Target, a restriction endonuclease from Alphaproteobacteria (possibly one domain of it): MIDLKDAPVSALLELHGDVLAELRRRDVVRSANNPTGNYGELLFSKAFGWTLNGNSSADADAICVEGLRYQIKCRRLATSEGSRHLGFIRRLPERPFDKLAAVLLDDKFRVIRGAIIPYDVVEPRASYVDSVKAWKFILRDSVWEIPGVMNVTADLRAAEQSI

Starting design, an 84-residue minibinder: SIELLISRVNRLRYVTEYAKYAWEESGGRAPSIRRALDALRRAFAAAQAELAAQGVPDEAGDESDEEEMENNRIFEQLAREAAQ

Backbone model:
């Protein structure tokens, strides 16, 4: 156990770099700068056996064995005041996915909550934002109560423990 | 360079949108978020004016997942600083 409270800033930054390098070596993340999104994709792929799309220009991030397309959103809540805004979704009316897979992580990258949300739940609840030409969807806690939404928290926690 | 200015304008566009939604989610009750939003609006307007002075059209660029996370982090840091 490293005692972080007494470490110099340079030592903390060096440790951070070493941790990211090891995660890349283990194929957990692909980018030096954004482990959260890569980790979210890994969690869902491990939990459900989805095939991840490697092409960042693709509308969907993954596809299951039955051919359903998934967009994956992963939000790390670094503070308790973090927004539940799942980021901006482009071309939402063109049905770019069949389901939205969302996971909320705490500041230590632990799974807080997860959902698989049908397109037909997302689309009517999203709002167009003209300045960015995209749609926003707010992942309120009430979303887990909507018919058709799957609570996948336990599945993602099991995947978390198997990585 | 022009590329850096375009990138900065696009970053400010998204960070300002994230701040707007945080302000709305607070019900208009978070003065530190409001101060951060006001500062972001000023910075965005200034960057847009600089881009216009270079004769370059201001068009929204896409936000990658990596940029989304960084832009949220930048907003949260600005709101924290504004609380002081």
């Amino acid at each position: 156990m490293i005692d972080l409270k007494d470490a110099p800033v340079s030592a903390l930054l060096e440790l951070h770099g070493d941790v990211l390098a090891e995660l890349r070596r283990r194929d957990v993340v692909r980018s030096a700068n954004n482990p959260t999104g890569n980790y979210g994709e890994l969690l869902f792929s491990k939990a459900f056996g989805w095939t991840l799309n490697g092409n960042s220009s693709a509308d969907a991030d993954a596809i299951c064995v039955e051919g359903l397309r998934y967009q994956i959103k992963c939000r790390r809540l670094a503070t308790s005041e973090g927004s539940r805004h799942l980021g901006f979704i482009r071309r939402l009316p063109e049905r770019p996915f069949d389901k939205l897979a969302a996971v909320l992580l705490d500041d230590k990258f632990r799974v807080i909550r997860g959902a698989i949300i049908p397109y037909d739940v997302v689309e009517p609840r999203a709002s167009y934002v003209d300045s960015v030409k995209a749609w926003k969807f707010i992942l309120r806690d009430s979303v887990w109560e909507i018919p058709g939404v799957m609570n996948v928290t336990a599945d993602l926690r099991a995947a978390e423990q198997s990585i | 360079s022009i590329e850096l200015l375009i990138s900065r304008v696009n970053r400010l566009r998204y960070v300002t949108e994230y701040a707007k939604y945080a302000w709305e989610e607070s019900g208009g009750r978070a003065p530190s978020i409001r101060r951060a939003l006001d500062a972001l609006r000023r910075a965005f307007a200034a960057a847009q004016a600089e881009l216009a002075a270079q004769g370059v059209p201001d068009e929204a660029g896409d936000e990658s997942d990596e940029e989304e996370m960084e832009n949220n982090r930048i907003f949260e840091q600005l709101a924290r600083e504004a609380a002081q």

The site centers on target loop residues His85, Phe88, Ser131 and Val132, along with Val129 on a strand. It also includes the target's positively charged Lys73, Arg75, Arg90, Lys133, Lys136 and Arg140. The binder meets this surface with helix 1, helix 3 and the loop leading into helix 3. All structures and outcomes here are computed predictions, not laboratory measurements.

## Round 1: Tyr14Arg

Problem: Binder Tyr14, in helix 1, rests against target Phe88 and Val132. What does Tyr14Arg do to binding?

Solution: It is predicted to weaken binding, and the variant has no reliable placement on the target. A flexible, charged arginine probably suits these nonpolar neighbors less well than a ring does. The starting design remains the running best.

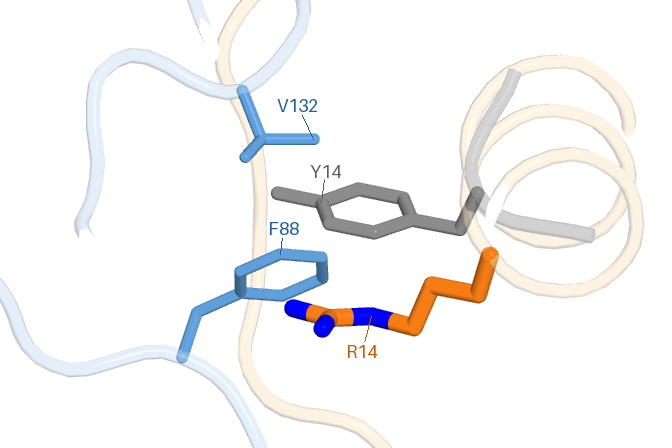
Tyr14Arg beside target Phe88 and Val132, with the old side chain gray, the new one orange and target residues blue. Dashes in these pictures mark polar contacts in a single prediction; the text goes by what most predictions agree on, which may be fewer bonds.

## Round 2: Glu63Asp

Problem: Glu63, in the binder's loop, only grazes target Phe88. If Glu63Asp were the only difference from the running best, would binding remain the same?

Solution: No, predicted binding decreases, and how the binder sits becomes uncertain. Aspartate keeps the charge on a shorter side chain, but so faint a contact does not explain the loss.

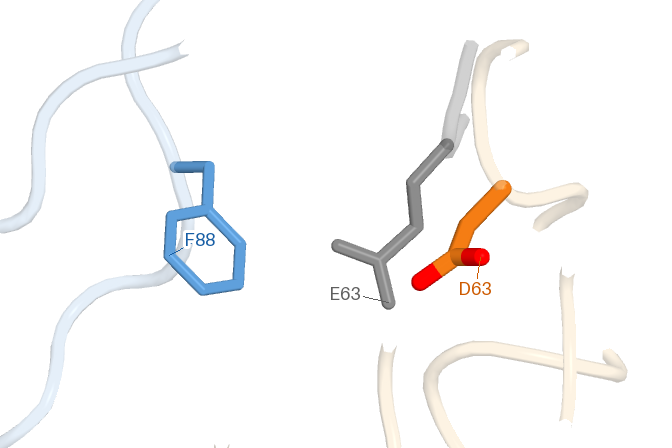
Glu63Asp beside target Phe88.

## Round 3: Glu17Gln

Problem: Binder Glu17, in helix 1, lies against target Phe88 and Val129 and hydrogen-bonds to Ser131. Would ordering Glu17Gln give me a better binder than I have now?

Solution: No, a worse one is predicted, with no dependable bound structure. Glutamine has nearly the same shape, which suggests that the charged carboxylate matters, perhaps as a stronger hydrogen-bond acceptor.

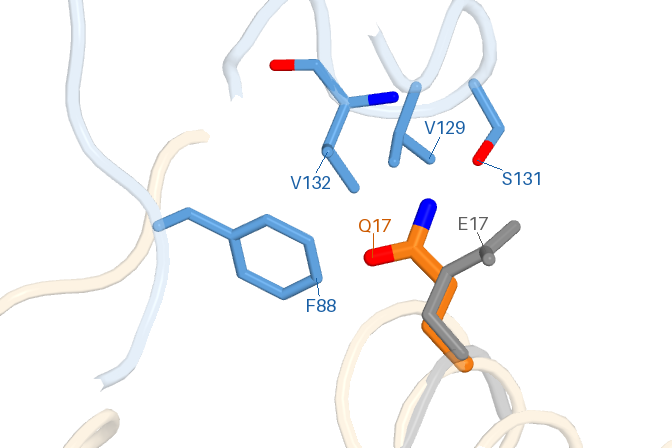
Glu17Gln laid onto the earlier design's pose, with target Phe88, Val129, Ser131 and Val132.

## Round 4: Glu63Tyr

Problem: Binder Glu63, lightly touching target Phe88, gives way to an aromatic residue. What does Glu63Tyr do to binding?

Solution: It weakens modelled binding and leaves the complex poorly defined. A nearby phenylalanine is no guarantee that an added ring will help, and the contacts offer no clear cause.

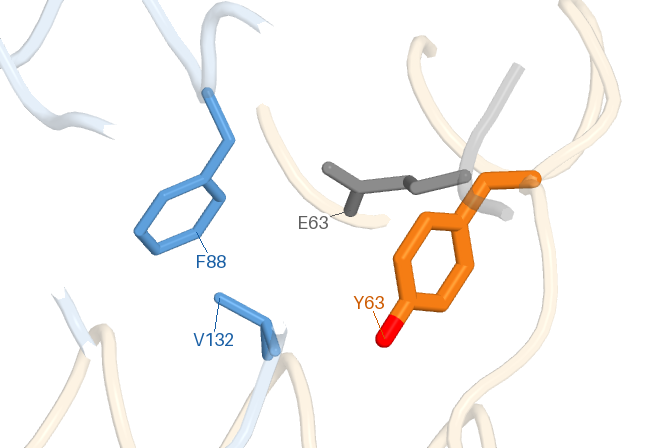
Glu63Tyr laid onto the earlier design's pose, with target Phe88 and Val132.

## Round 5: Glu68Thr

Problem: Binder Glu68, in helix 3, forms a salt bridge with target Lys73 and touches Gly87, hydrogen-bonding to its backbone. With Glu68Thr as the only change, would binding remain the same?

Solution: No, it is expected to decrease, and no convincing bound arrangement emerges. Threonine presumably gives up glutamate's interactions without supplying a useful replacement.

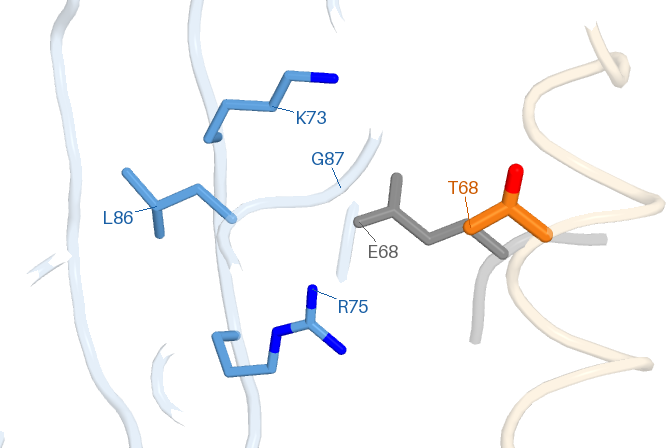
Glu68Thr laid onto the earlier design's pose, with target Lys73, Arg75, Leu86 and Gly87.

## Round 6: Glu17Phe

Problem: Binder Glu17 touches two nonpolar target residues, Phe88 and Val129, while hydrogen-bonding to Ser131. Would ordering Glu17Phe give me a better binder?

Solution: No, the prediction is a worse binder whose position is uncertain. Phenylalanine offers nonpolar surface but cannot keep the hydrogen bond, a likely cost.

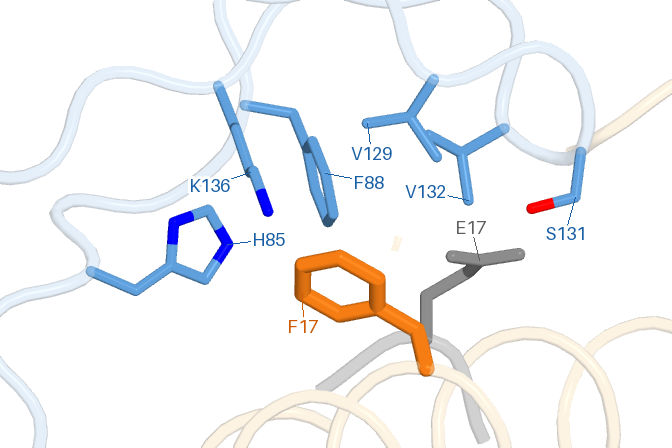
Glu17Phe among target His85, Phe88, Val129, Ser131, Val132 and Lys136.

## Round 7: Ala60Leu

Problem: Ala60, in the binder's loop, scarcely reaches target Ser131 and Val132. What does Ala60Leu do to binding?

Solution: It strengthens predicted binding. Leucine settles against target Val132 and Lys133, probably covering nonpolar surface beyond the reach of alanine's methyl group. This variant becomes the running best.

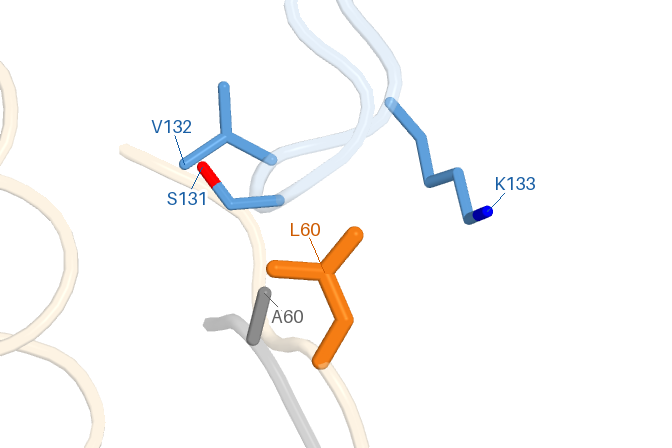
Ala60Leu beside target Ser131, Val132 and Lys133.

## Round 8: Leu60Ile

Problem: Binder Leu60 now contacts target Val132 and Lys133. If Leu60Ile were the only difference, would binding remain the same?

Solution: No, it is predicted to increase. Isoleucine has the same partners, so the contacts alone do not explain the gain. Branching closer to the backbone may improve the fit or steady the loop. Ile60 is carried forward.

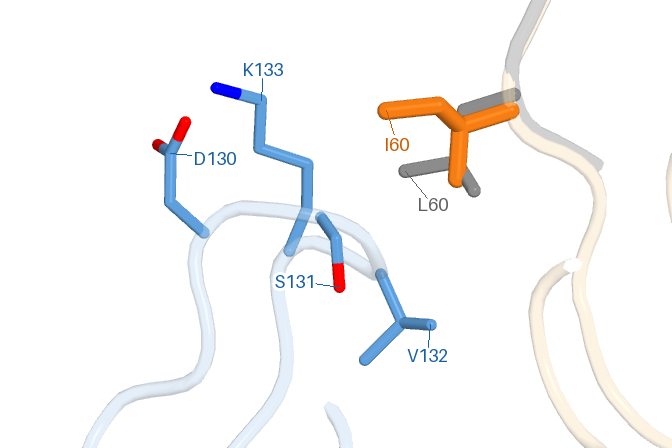
Leu60Ile beside target Asp130, Ser131, Val132 and Lys133.

## Round 9: Tyr18His

Problem: Binder Tyr18, in helix 1, lies across target His85, Gly87 and Phe88. Would ordering Tyr18His improve on the running best?

Solution: No, it gives a worse binder in the prediction. His18 makes no stable contact with the target, and the binder shifts. Its Asp65 and Glu66 gain contacts around target Pro35 and Thr36, but its Glu17, Tyr21 and Glu25 lose target Phe88, His85 and Arg140, respectively. The larger tyrosine ring appears to hold helix 1 in place.

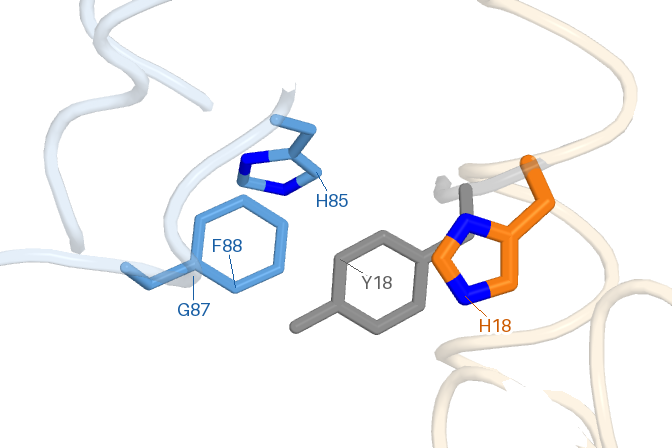
Tyr18His beside target His85, Gly87 and Phe88.

## Round 10: Tyr21Asp

Problem: Binder Tyr21, one helical turn along, leans on target His85 and Ile138. What does Tyr21Asp do to binding?

Solution: It weakens computed binding. Asp21 touches and hydrogen-bonds to target His85 and forms a salt bridge with Lys136. However, the contact with target Ile138 disappears, as does the bridge from binder Glu25 to target Arg140. The new polar contacts apparently fail to repay those losses.

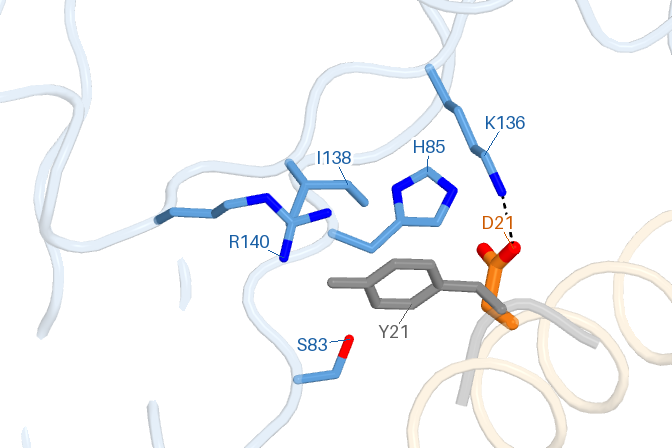
Tyr21Asp among target Ser83, His85, Lys136, Ile138 and Arg140.

## Round 11: Glu66Ser

Problem: Binder Glu66, in helix 3, brushes target Ala32, Asn33 and Asn34. With Glu66Ser alone, would binding remain the same?

Solution: Yes, predicted binding stays about the same. Ser66 rests against target Asn34, suggesting that this position does not need a long, charged side chain. The running best keeps Glu66.

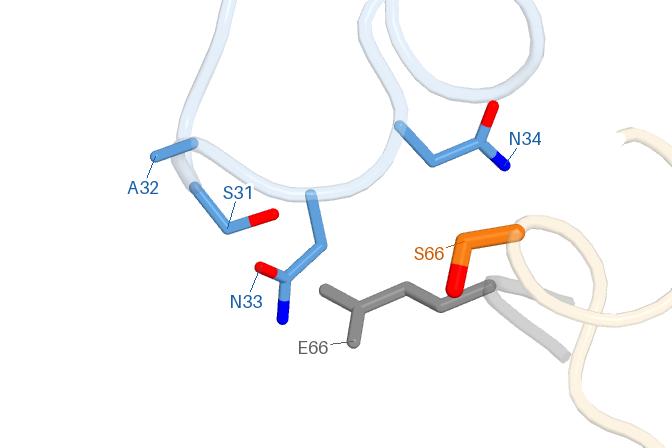
Glu66Ser beside target Ser31, Ala32, Asn33 and Asn34.

## Round 12: Tyr18Gln

Problem: Binder Tyr18 still covers target His85, Gly87 and Phe88. Would ordering Tyr18Gln give me a better binder?

Solution: No, a far worse one is predicted, with no trustworthy placement. Glutamine has no ring at all, and its larger penalty compared with histidine fits a need for a broad aromatic face.

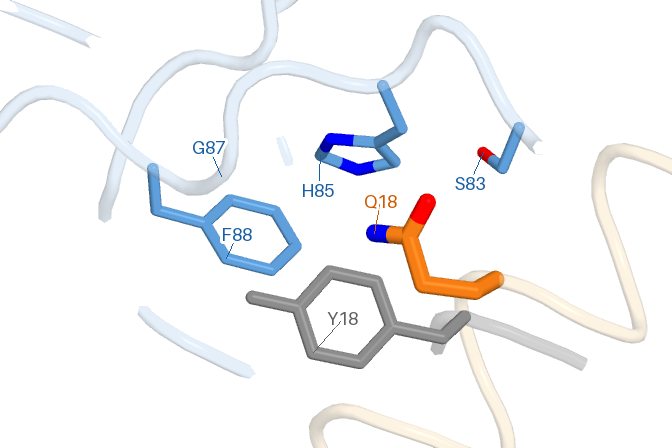
Tyr18Gln laid onto the earlier design's pose, with target Ser83, His85, Gly87 and Phe88.

## Round 13: Glu63Ala

Problem: In the running best, binder Glu63 makes only glancing contact with target Phe88 and Arg90. What does Glu63Ala do to binding?

Solution: It is predicted to weaken binding. Ala63 keeps just a faint touch on target Arg90. Aspartate, tyrosine and alanine all fall short, so glutamate's length and charge may matter together, though the contacts do not show how.

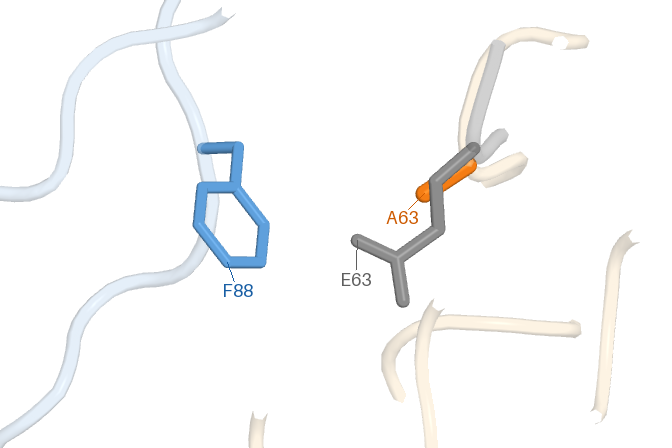
Glu63Ala beside target Phe88.

## Round 14: Glu17Trp

Problem: Binder Glu17 retains its contacts with target Phe88 and Val129 and its hydrogen bond to Ser131. If Glu17Trp were the only difference, would binding remain the same?

Solution: No, modelled binding decreases. Tryptophan spreads over target His85, Phe88, Val129 and Lys136, but the hydrogen bond is gone. Binder Tyr18, Glu24 and Met69 also lose target Phe88, Lys136 and Thr36, respectively. As with glutamine and phenylalanine, the missing carboxylate is a likely cause, perhaps compounded here by crowding.

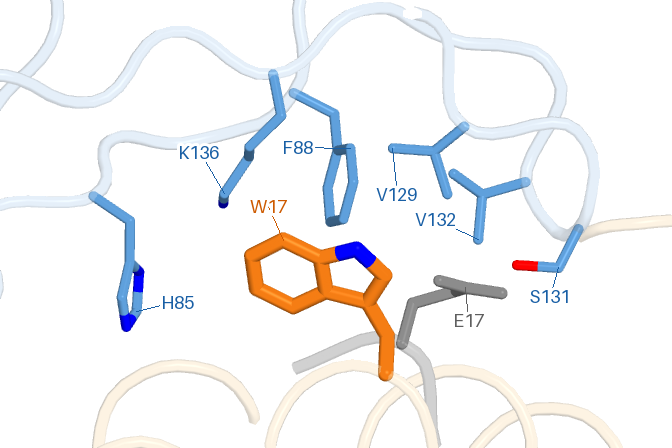
Glu17Trp among target His85, Phe88, Val129, Ser131, Val132 and Lys136.

## Round 15: Glu68Ser

Problem: Binder Glu68 still pairs with target Lys73 and hydrogen-bonds to the backbone of Gly87. Would ordering Glu68Ser give me a better binder than I have now?

Solution: Yes, a far better one is predicted. Ser68 hydrogen-bonds to target Arg75, which also gains a salt bridge with binder Asp65 and a contact with binder Met69. The small serine may let helix 3 close around that arginine. Threonine's extra methyl group might hinder this fit or the helix itself, although that mutation was tried before Ile60 was present. Ser68 joins the running best.

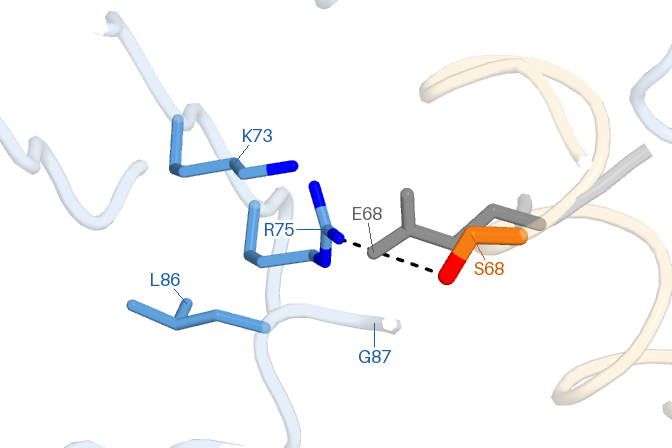
Glu68Ser beside target Lys73, Arg75, Leu86 and Gly87.

## Round 16: Tyr14Arg

Problem: With Ile60 and Ser68 in the binder, its Tyr14 touches target Phe88 and Val132 and hydrogen-bonds to Arg90. What does Tyr14Arg do to binding in this setting?

Solution: It greatly weakens predicted binding, leaving no reliable bound structure. Arginine probably sacrifices both the ring's packing and the hydrogen bond while bringing positive charge near target Arg90. Tyr14 stays.

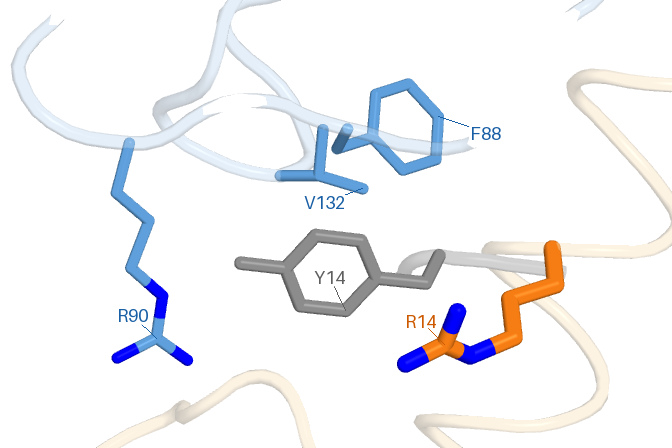
Tyr14Arg beside target Phe88, Arg90 and Val132.

## What this target wants

The best design overall differs from the start by Ala60Ile and Glu68Ser, and is predicted to bind far better.

Its sequence: SIELLISRVNRLRYVTEYAKYAWEESGGRAPSIRRALDALRRAFAAAQAELAAQGVPDEIGDESDEESMENNRIFEQLAREAAQ

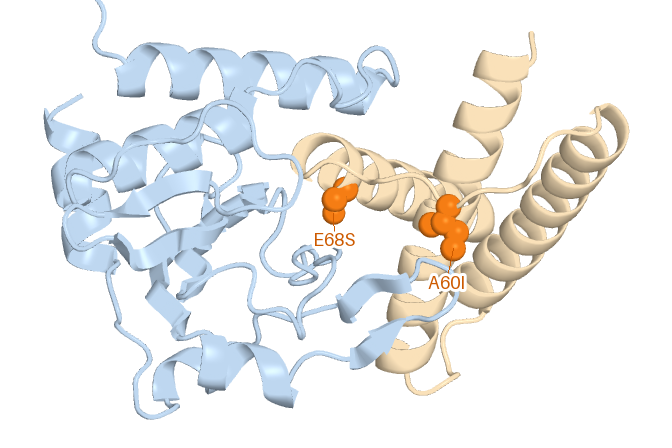
The whole final complex, with the target pale blue, the binder pale orange and the side chains that differ from the start as orange spheres.

On binder helix 1, the predictions favor aromatic side chains at positions 14, 18 and 21, where tyrosines together cover target His85, Phe88, Val132 and Ile138. Among them, binder position 17 does best as glutamate, hydrogen-bonded to target Ser131. In the binder's loop, position 60 favors a branched nonpolar residue against target Val132 and Lys133, with isoleucine ahead of leucine and leucine ahead of alanine.

Around this core, the modelled binder meets positive charges with acids. Its Glu24, Glu25 and Asp62 pair with target Lys136, Arg140 and Arg90, respectively, and its Asp65 pairs with target Lys73 and Arg75, though no round tests these acids directly. On binder helix 3, serine is favored at position 68, joining Asp65 and Met69 around target Arg75, while position 66 accepts glutamate or serine.

The predictions argue against arginine at binder position 14, smaller polar residues at 18 or 21, glutamine or large rings at 17, and threonine at 68. They also favor leaving binder Glu63 alone, however little it seems to touch.